The starting design is an antibody Fv modelled against a response regulator transcription factor from Bacteroidota, or possibly one domain of it.

Target: MKELYDGGSPMSANIARKLVNLVRDTGKETAFMDVLSNREKEILQLLAKGLLYKEIANQLQITTGTVRVHIHKIYEKLHVQNRTEAINKAFGK

Starting design: VH: QVQLVQSGSELKKPGASVRISCKASGYTFTDYIINWVRQAPGQGLEWMGWIFPANGETTYAQAFTGRFVFSLDTSVNTAYLQINSLEAGDTAVYYCARIDEDIEEGFAYWGQGTLVTVSS VL: QSALTQPPSASGSPGQSVTISCTGTSSDVGGNNDVSWYQQHPGSAPKLIIYEDSKRPSGVPDRFSGSKSGNTASLTVSGLQAEDEADYYCSSDLGPIKYVFGGGTKLTVL

This is the structural model for those sequences.
Amino acid sequence: MKELYDGGSPMSANIARKLVNLVRDTGKETAFMDVLSNREKEILQLLAKGLLYKEIANQLQITTGTVRVHIHKIYEKLHVQNRTEAINKAFGK
Amino acid sequence: QVQLVQSGSELKKPGASVRISCKASGYTFTDYIINWVRQAPGQGLEWMGWIFPANGETTYAQAFTGRFVFSLDTSVNTAYLQINSLEAGDTAVYYCARIDEDIEEGFAYWGQGTLVTVSS
Amino acid sequence: QSALTQPPSASGSPGQSVTISCTGTSSDVGGNNDVSWYQQHPGSAPKLIIYEDSKRPSGVPDRFSGSKSGNTASLTVSGLQAEDEADYYCSSDLGPIKYVFGGGTKLTVL
């Protein structure tokens, strides 16, 4: 767990991702969320908070393989290729 | 320790079928996706797709959406690649591969490869 | 053109550095997707040497480094040793758990 930016040192990518996603977590959900199952929404919300796949798996008490398959289905349903695109599409710009 | 051990080389004629096995050990087989990768002689690596042992779901790369079939036998922790209606262009080494639990992407574990030769 | 572009060969003398490029598109390398690098010696399976653009698995020496800018990823091998002579492949995801590889680069240590 790290900070956004500190004293001219680059912020770690994990911390920057979590801070950006925390801001988006407070945005409204778009109609694109309606195509997702309840589990897929839950996983996408955790992705939006910046959690790694293994952190999501641990929190939801499922395997990383299961998380990856859910993320694959989320991205297919949203027609996106990465986490940033998925979050933008699901939670607005 | 994670190991992926593949079946031995195969020599086949065009039109035949072949089934390659990939036996997993050292981890819970149903927890991790198995990817398949092809390498034709003197060529680079091609991702073919994956199968998820927990439920049998598959994804195939576009070039492999026909004659290539992934399957499983979870009772013996084994994934299979079947190639039907073999063509000369199917001559290649075929690998199974898996991502490590501590990374998000990147194949940390590979089988030793299975050479399939298709020759008249 | 879905394969990533790598130079077919590269070379350097022992102790020097060589950089191998991997160029894709905004849909893969440039799309905030992860790039991995693999080393393959003849007769062996590929070995993961770089993941998530720049991270090294345990046991991979720090003379292997990865970076990415725009649509191009780079592998730098510094302090070249004879054992570094191998084929090197990049890969990028095309979305979660879908992948594309580069065409490979044969590195010769002179």

Numbering is sequential along each chain. Binder residues are marked heavy or light, and all others belong to the target.

The Fv sits on a mostly helical surface. Heavy CDR-H1 and CDR-H2 cover the stretch from Thr63 to Lys73, where heavy Glu57 forms a salt bridge. CDR-H3 reaches Tyr53, Lys54, Arg68 and Arg83, while the light chain meets Ile71, His72, Tyr75, Glu76 and the region around Asn82. All structures and binding changes here are computed predictions, not experimental observations.

Q: In the first trial, how does heavy D102T alter the interaction with the target?

A: The predicted interaction is diminished. Heavy Asp102 in CDR-H3 forms a salt bridge with Lys54, and with threonine there the model cannot place the binder reliably. A neutral side chain cannot pair with the lysine's charge, which probably explains the loss. The starting design remains the working design.

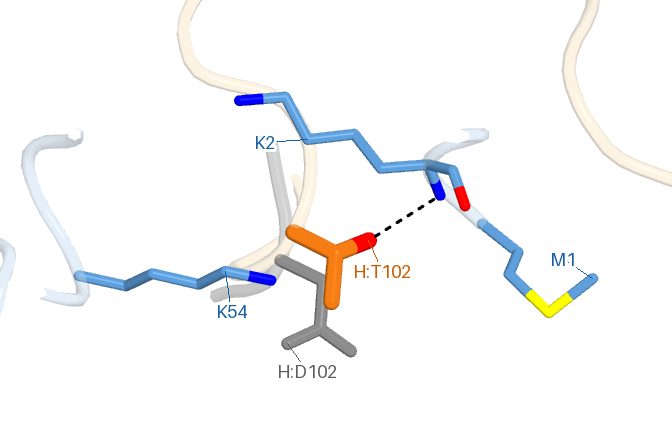
Heavy D102T near Met1, Lys2 and Lys54, with the old side chain gray, the new one orange and target residues blue. These views use one predicted model apiece and draw its polar contacts as dashes; the description keeps to bonds found in a majority of the models.

Q: Consider heavy F52W. Does it raise, lower or preserve binding?

A: It lowers predicted binding sharply. Heavy Phe52 in CDR-H2 lies against Gly65, Thr66 and Val69, whereas the tryptophan variant finds no dependable fit. Glycine lets a ring come close to the helix backbone, and the larger indole may not fit that space. Phenylalanine stays.

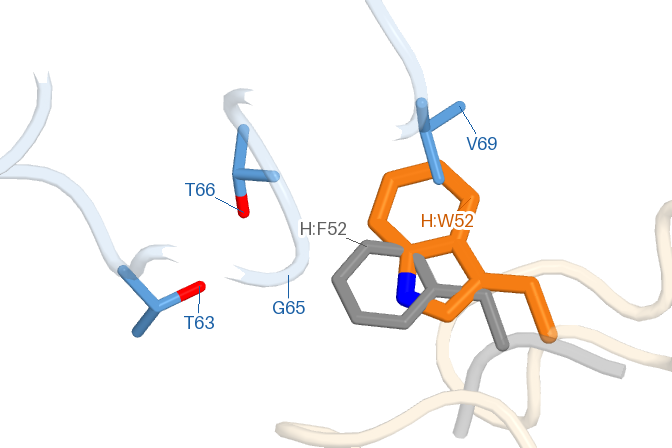
Heavy F52W beside Thr63, Gly65, Thr66 and Val69.

Q: Is the variant with heavy E104Y and light P96Y better, worse or a tie?

A: Far worse in the prediction, with an uncertain placement. Heavy Glu104 in CDR-H3 rests against Leu52 and Tyr53, hydrogen-bonds to the Tyr53 backbone and forms a salt bridge with Arg83, while its own backbone bonds to Arg68. Light Pro96 in CDR-L3 nestles against Ile71, His72 and Tyr75. Lost charge or added bulk could be responsible, and neither mutation is kept.

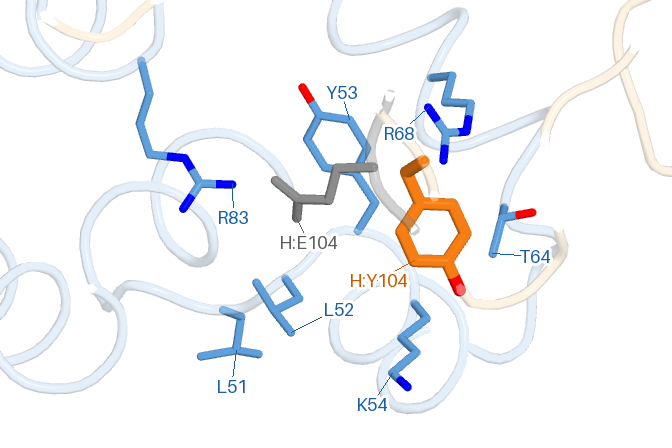
Heavy E104Y, laid onto the earlier pose, near Tyr53, Arg68 and Arg83.

Q: What does heavy T59Y do to the interaction?

A: The modelled interaction is enhanced. Heavy Thr59 in CDR-H2 hydrogen-bonds to His72, and tyrosine instead lies against that histidine. The broad aromatic surface seems to be worth more here than the small polar contact it replaces. This variant becomes the working design.

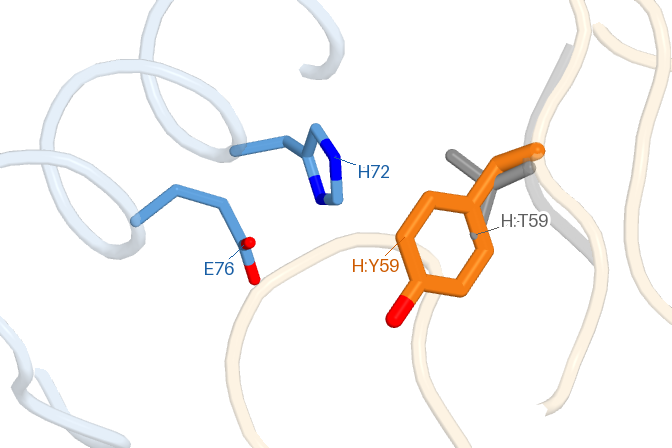
Heavy T59Y beside His72 and Glu76.

Q: Do heavy I103N and heavy E104K together raise, lower or preserve binding?

A: They lower predicted binding greatly, and no convincing complex emerges. Heavy Ile103 bonds to Arg68 through its backbone, which asparagine could in principle also do. Lysine at heavy 104, however, brings a positive charge where glutamate pairs with Arg83. Repulsion is plausible, though the mutations are not tested apart. Both are dropped.

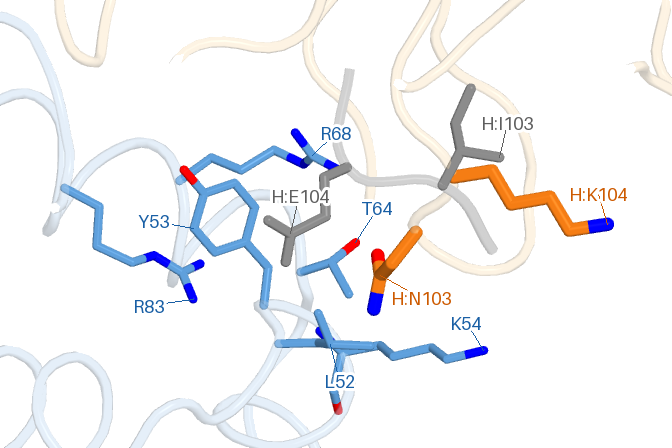
Heavy I103N and E104K, laid onto the earlier pose, near Tyr53, Arg68 and Arg83.

Q: Is light P96G better, worse or a tie?

A: Worse, by prediction. In the working design, light Pro96 touches Tyr53, Arg68, Ile71, His72 and Tyr75, while glycine offers only a backbone hydrogen bond to Arg68. Light Ile97 also loses its contact with Val69, and light Lys98 its contact with His72. In this setting the proline ring appears to supply packing and loop shape that glycine does not replace. The working design is unchanged.

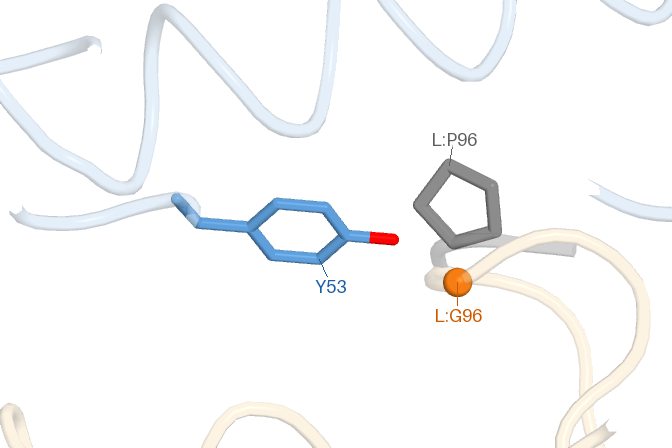
Light P96G near Tyr53, with the old binder laid onto the new pose.

Q: How do heavy I99V and heavy E104F alter the interaction?

A: The computed interaction is greatly diminished, and the binder's position becomes doubtful. Valine shortens the CDR-H3 side chain that leans on Arg68. Phenylalanine can reproduce neither the salt bridge from heavy Glu104 to Arg83 nor its side-chain bond to the Tyr53 backbone. The recurring failure of variants lacking this glutamate suggests that it matters, although each carries a second mutation. The pair is discarded.

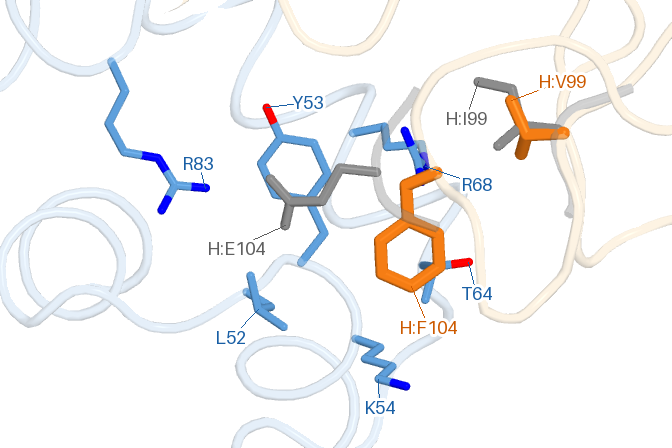
Heavy I99V and E104F, laid onto the earlier pose, near Tyr53, Arg68 and Arg83.

Q: Consider heavy E101R with heavy D102G. Is binding raised, lowered or preserved?

A: Predicted binding is lowered, and the binder sits differently. Heavy Glu101 in CDR-H3 only grazes Lys54, whereas the arginine lies against Gln61. Glycine at heavy 102 gives up the Lys54 salt bridge and makes no lasting contact. Removing both acids and adding a base probably suits this positive patch poorly. Neither mutation is carried forward.

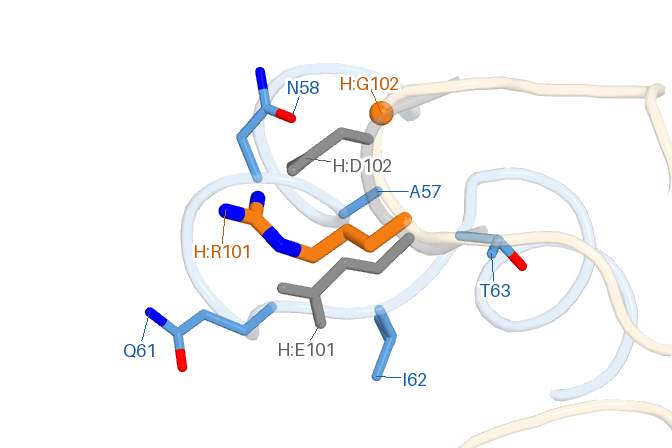
Heavy E101R and D102G near Asn58, Gln61 and Thr63, with the old binder laid onto the new pose.

Q: Better, worse or a tie for heavy I99F?

A: Roughly a tie in the prediction. Phenylalanine rests against Arg68, as isoleucine does. Heavy Ile33 gains contact with Arg68, while heavy Glu105 trades its salt bridge with that arginine for a hydrogen bond to Tyr53. The gains and the loss may cancel, and the working design keeps isoleucine.

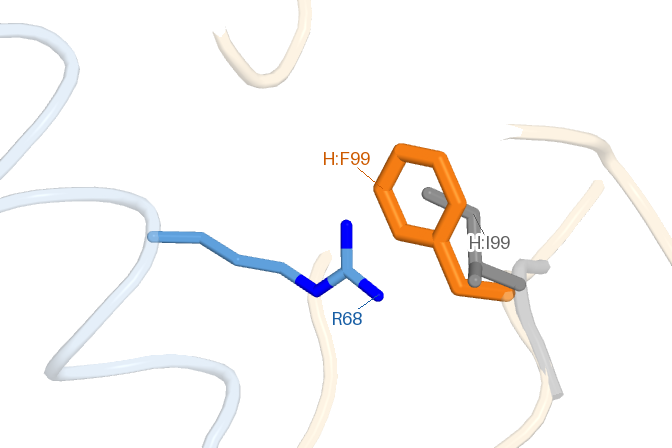
Heavy I99F beside Arg68.

Q: How does heavy D31S affect the interaction?

A: The predicted interaction is diminished. Like heavy Asp31 in CDR-H1, serine touches Thr63, and it makes a backbone-to-backbone hydrogen bond with Gly65. Elsewhere, light Lys98 loses its salt bridge with Glu76. The local contacts do not explain the decline, and the link to that distant loss is unclear. Aspartate stays.

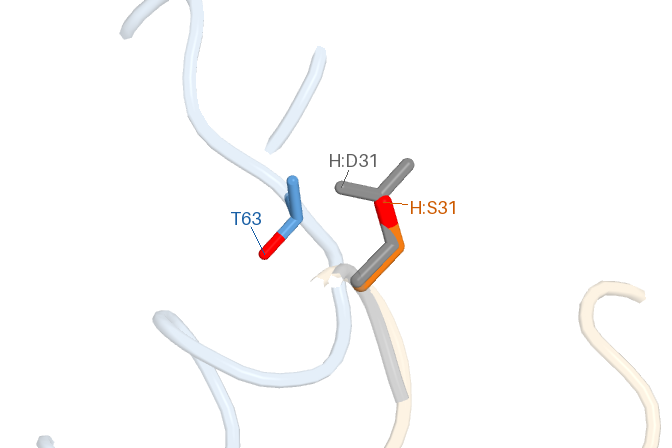
Heavy D31S beside Thr63, with the old binder laid onto the new pose.

Q: Do heavy E101L and light S27M raise, lower or preserve binding?

A: They lower predicted binding steeply, leaving no trustworthy arrangement. Heavy Glu101 only brushes Lys54, and light Ser27 in CDR-L1 only brushes Gln81, so these contacts hardly account for such a large effect. Both mutations put hydrophobic side chains beside polar residues, which may be unfavorable. Neither is retained.

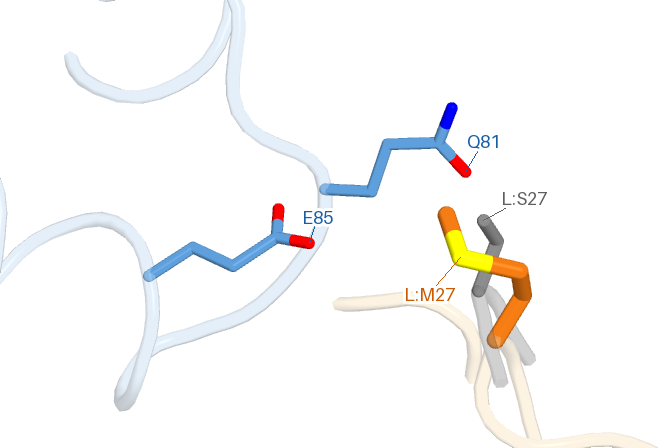
Light S27M near Gln81 and Glu85.

Q: Is heavy I99L better, worse or a tie?

A: About a tie, as modelled. Leucine keeps the contact with Arg68, heavy Ile33 also reaches that arginine, and heavy Glu101 gains a hydrogen bond to Thr64. These additions bring no clear benefit. Heavy 99 seems to accept several sizeable hydrophobic side chains, and the working design stays as it is.

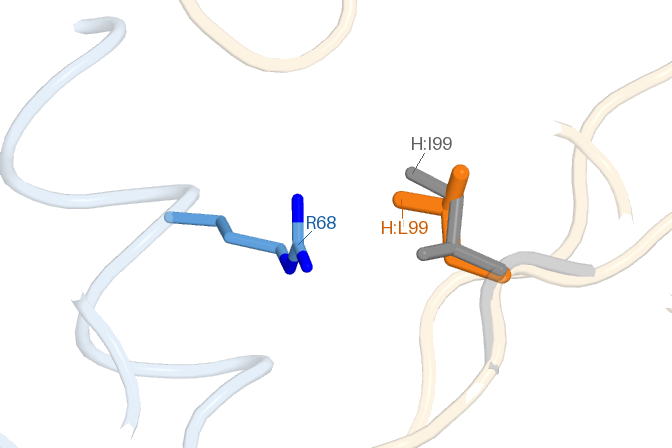
Heavy I99L beside Arg68, with the old binder laid onto the new pose.

Q: How do heavy I99F and heavy E101D together alter the interaction?

A: The predicted interaction is enhanced. Phenylalanine again lies against Arg68, and the shorter acid at heavy 101 both touches and hydrogen-bonds to Thr64. Heavy Ile33 gains contacts with Gly65 and Arg68, and the heavy Asp100 backbone bonds to Arg68. The salt bridge from heavy Glu105 to Arg68 disappears, as does the contact of light Pro96 with Tyr53.

Since heavy I99F alone ties, the aspartate appears to make the difference, perhaps in cooperation with the ring. A Thr64 bond also forms in the heavy I99L tie, so the closer fit may count for more than the bond itself. Both mutations enter the working design.

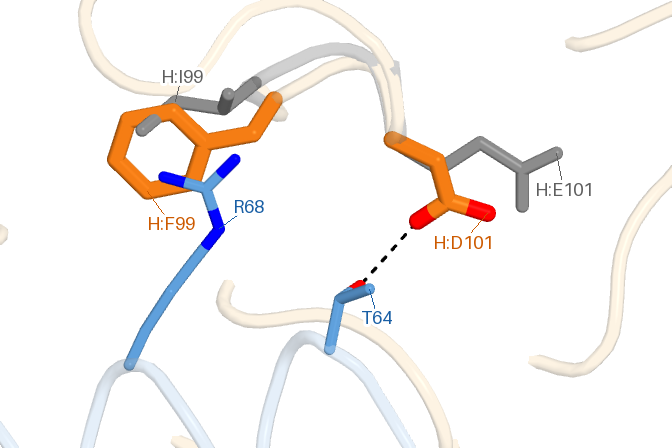
Heavy I99F and E101D beside Thr64 and Arg68, with the old binder laid onto the new pose.

Q: Consider heavy D102R with light P96Q. Do they raise, lower or preserve binding?

A: They lower predicted binding severely, and the model settles on no reliable complex. Arginine replaces the acidic partner of Lys54 with a like charge. Glutamine puts a long polar side chain where light Pro96 fits against Ile71, His72 and Tyr75. Either could do the damage, and both are dropped.

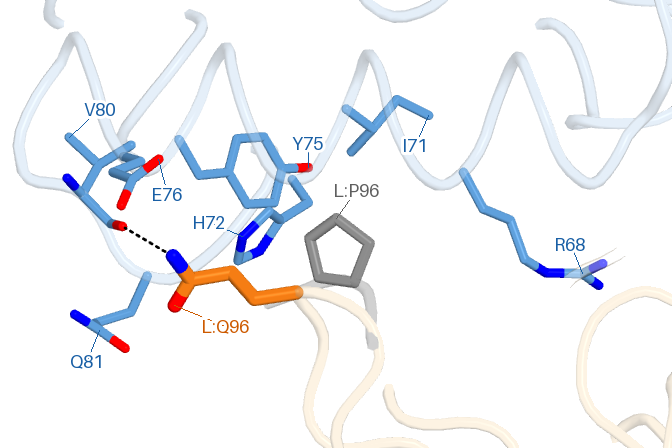
Light P96Q near Ile71, His72, Tyr75 and Glu76.

Q: Is heavy I33L with light P96G better, worse or a tie?

A: Better, in the prediction. Heavy Ile33 in CDR-H1 touches Gly65, Arg68 and Val69, while leucine touches only Arg68. Glycine at light 96 loses the proline's packing but keeps its backbone hydrogen bond to His72. Heavy Asp100 and light Ile97 lose contacts with Arg68, and heavy Asp101 no longer nestles against Thr64.

These losses do not explain the gain. Light P96G alone is unfavorable in an earlier design, so its effect may depend on the leucine or the altered CDR-H3, or the leucine may outweigh it. The pair is carried forward.

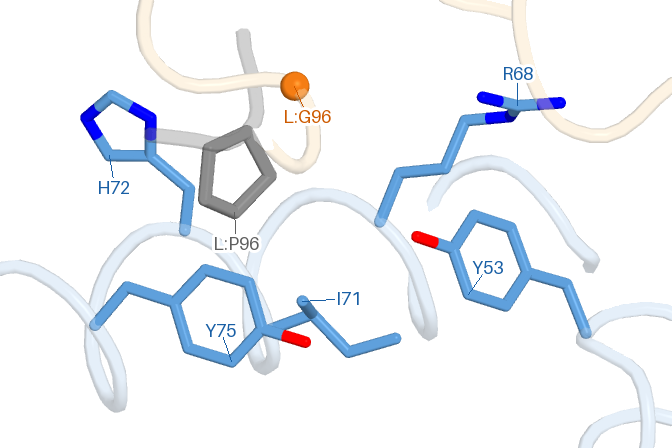
Light P96G near Tyr53, Arg68, Ile71, His72 and Tyr75.

The best design overall carries heavy I33L, T59Y, I99F and E101D with light P96G. It is predicted to bind far better than the start, and its interface is modelled with confidence.

Final design: VH: QVQLVQSGSELKKPGASVRISCKASGYTFTDYLINWVRQAPGQGLEWMGWIFPANGETYYAQAFTGRFVFSLDTSVNTAYLQINSLEAGDTAVYYCARFDDDIEEGFAYWGQGTLVTVSS VL: QSALTQPPSASGSPGQSVTISCTGTSSDVGGNNDVSWYQQHPGSAPKLIIYEDSKRPSGVPDRFSGSKSGNTASLTVSGLQAEDEADYYCSSDLGGIKYVFGGGTKLTVL

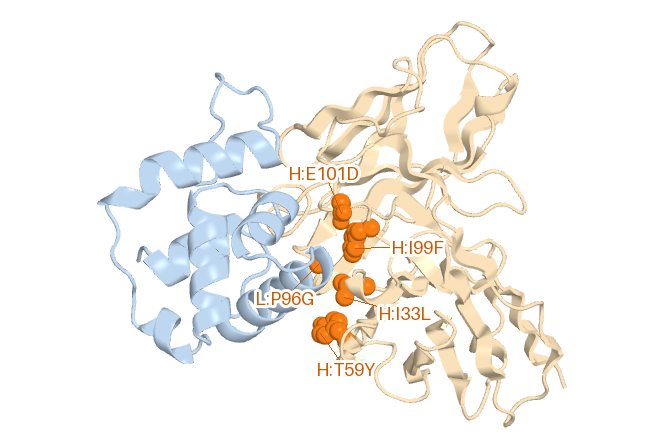
The final complex, with the target pale blue, the binder pale orange and side chains that differ from the start as orange spheres.

Q: What does this target want from a binder?

A: The predictions favor an acidic CDR-H3, with heavy Asp102 facing Lys54, heavy Glu104 engaging Arg83 and the Tyr53 backbone, and a short aspartate at heavy 101 reaching Thr64. Arg68 takes hydrophobic contacts from heavy 33 and 99, plus backbone hydrogen bonds from heavy 103 and 104.

Along the same helix, they favor aromatics of suitable size: heavy Phe52 over Gly65, Thr66 and Val69, and heavy Tyr59 against His72 and Glu76. Heavy Trp50 and Glu57 keep their contacts, though neither is varied. Aspartate is preferred to serine at heavy 31, and light 96 seems best kept compact, with proline or glycine depending on its surroundings.

The predictions argue against tryptophan at heavy 52 and against removing the charge at heavy 102. With less certainty, because the mutations come in pairs, they also discourage basic or hydrophobic replacements for heavy 101 and 104 and large side chains at light 96.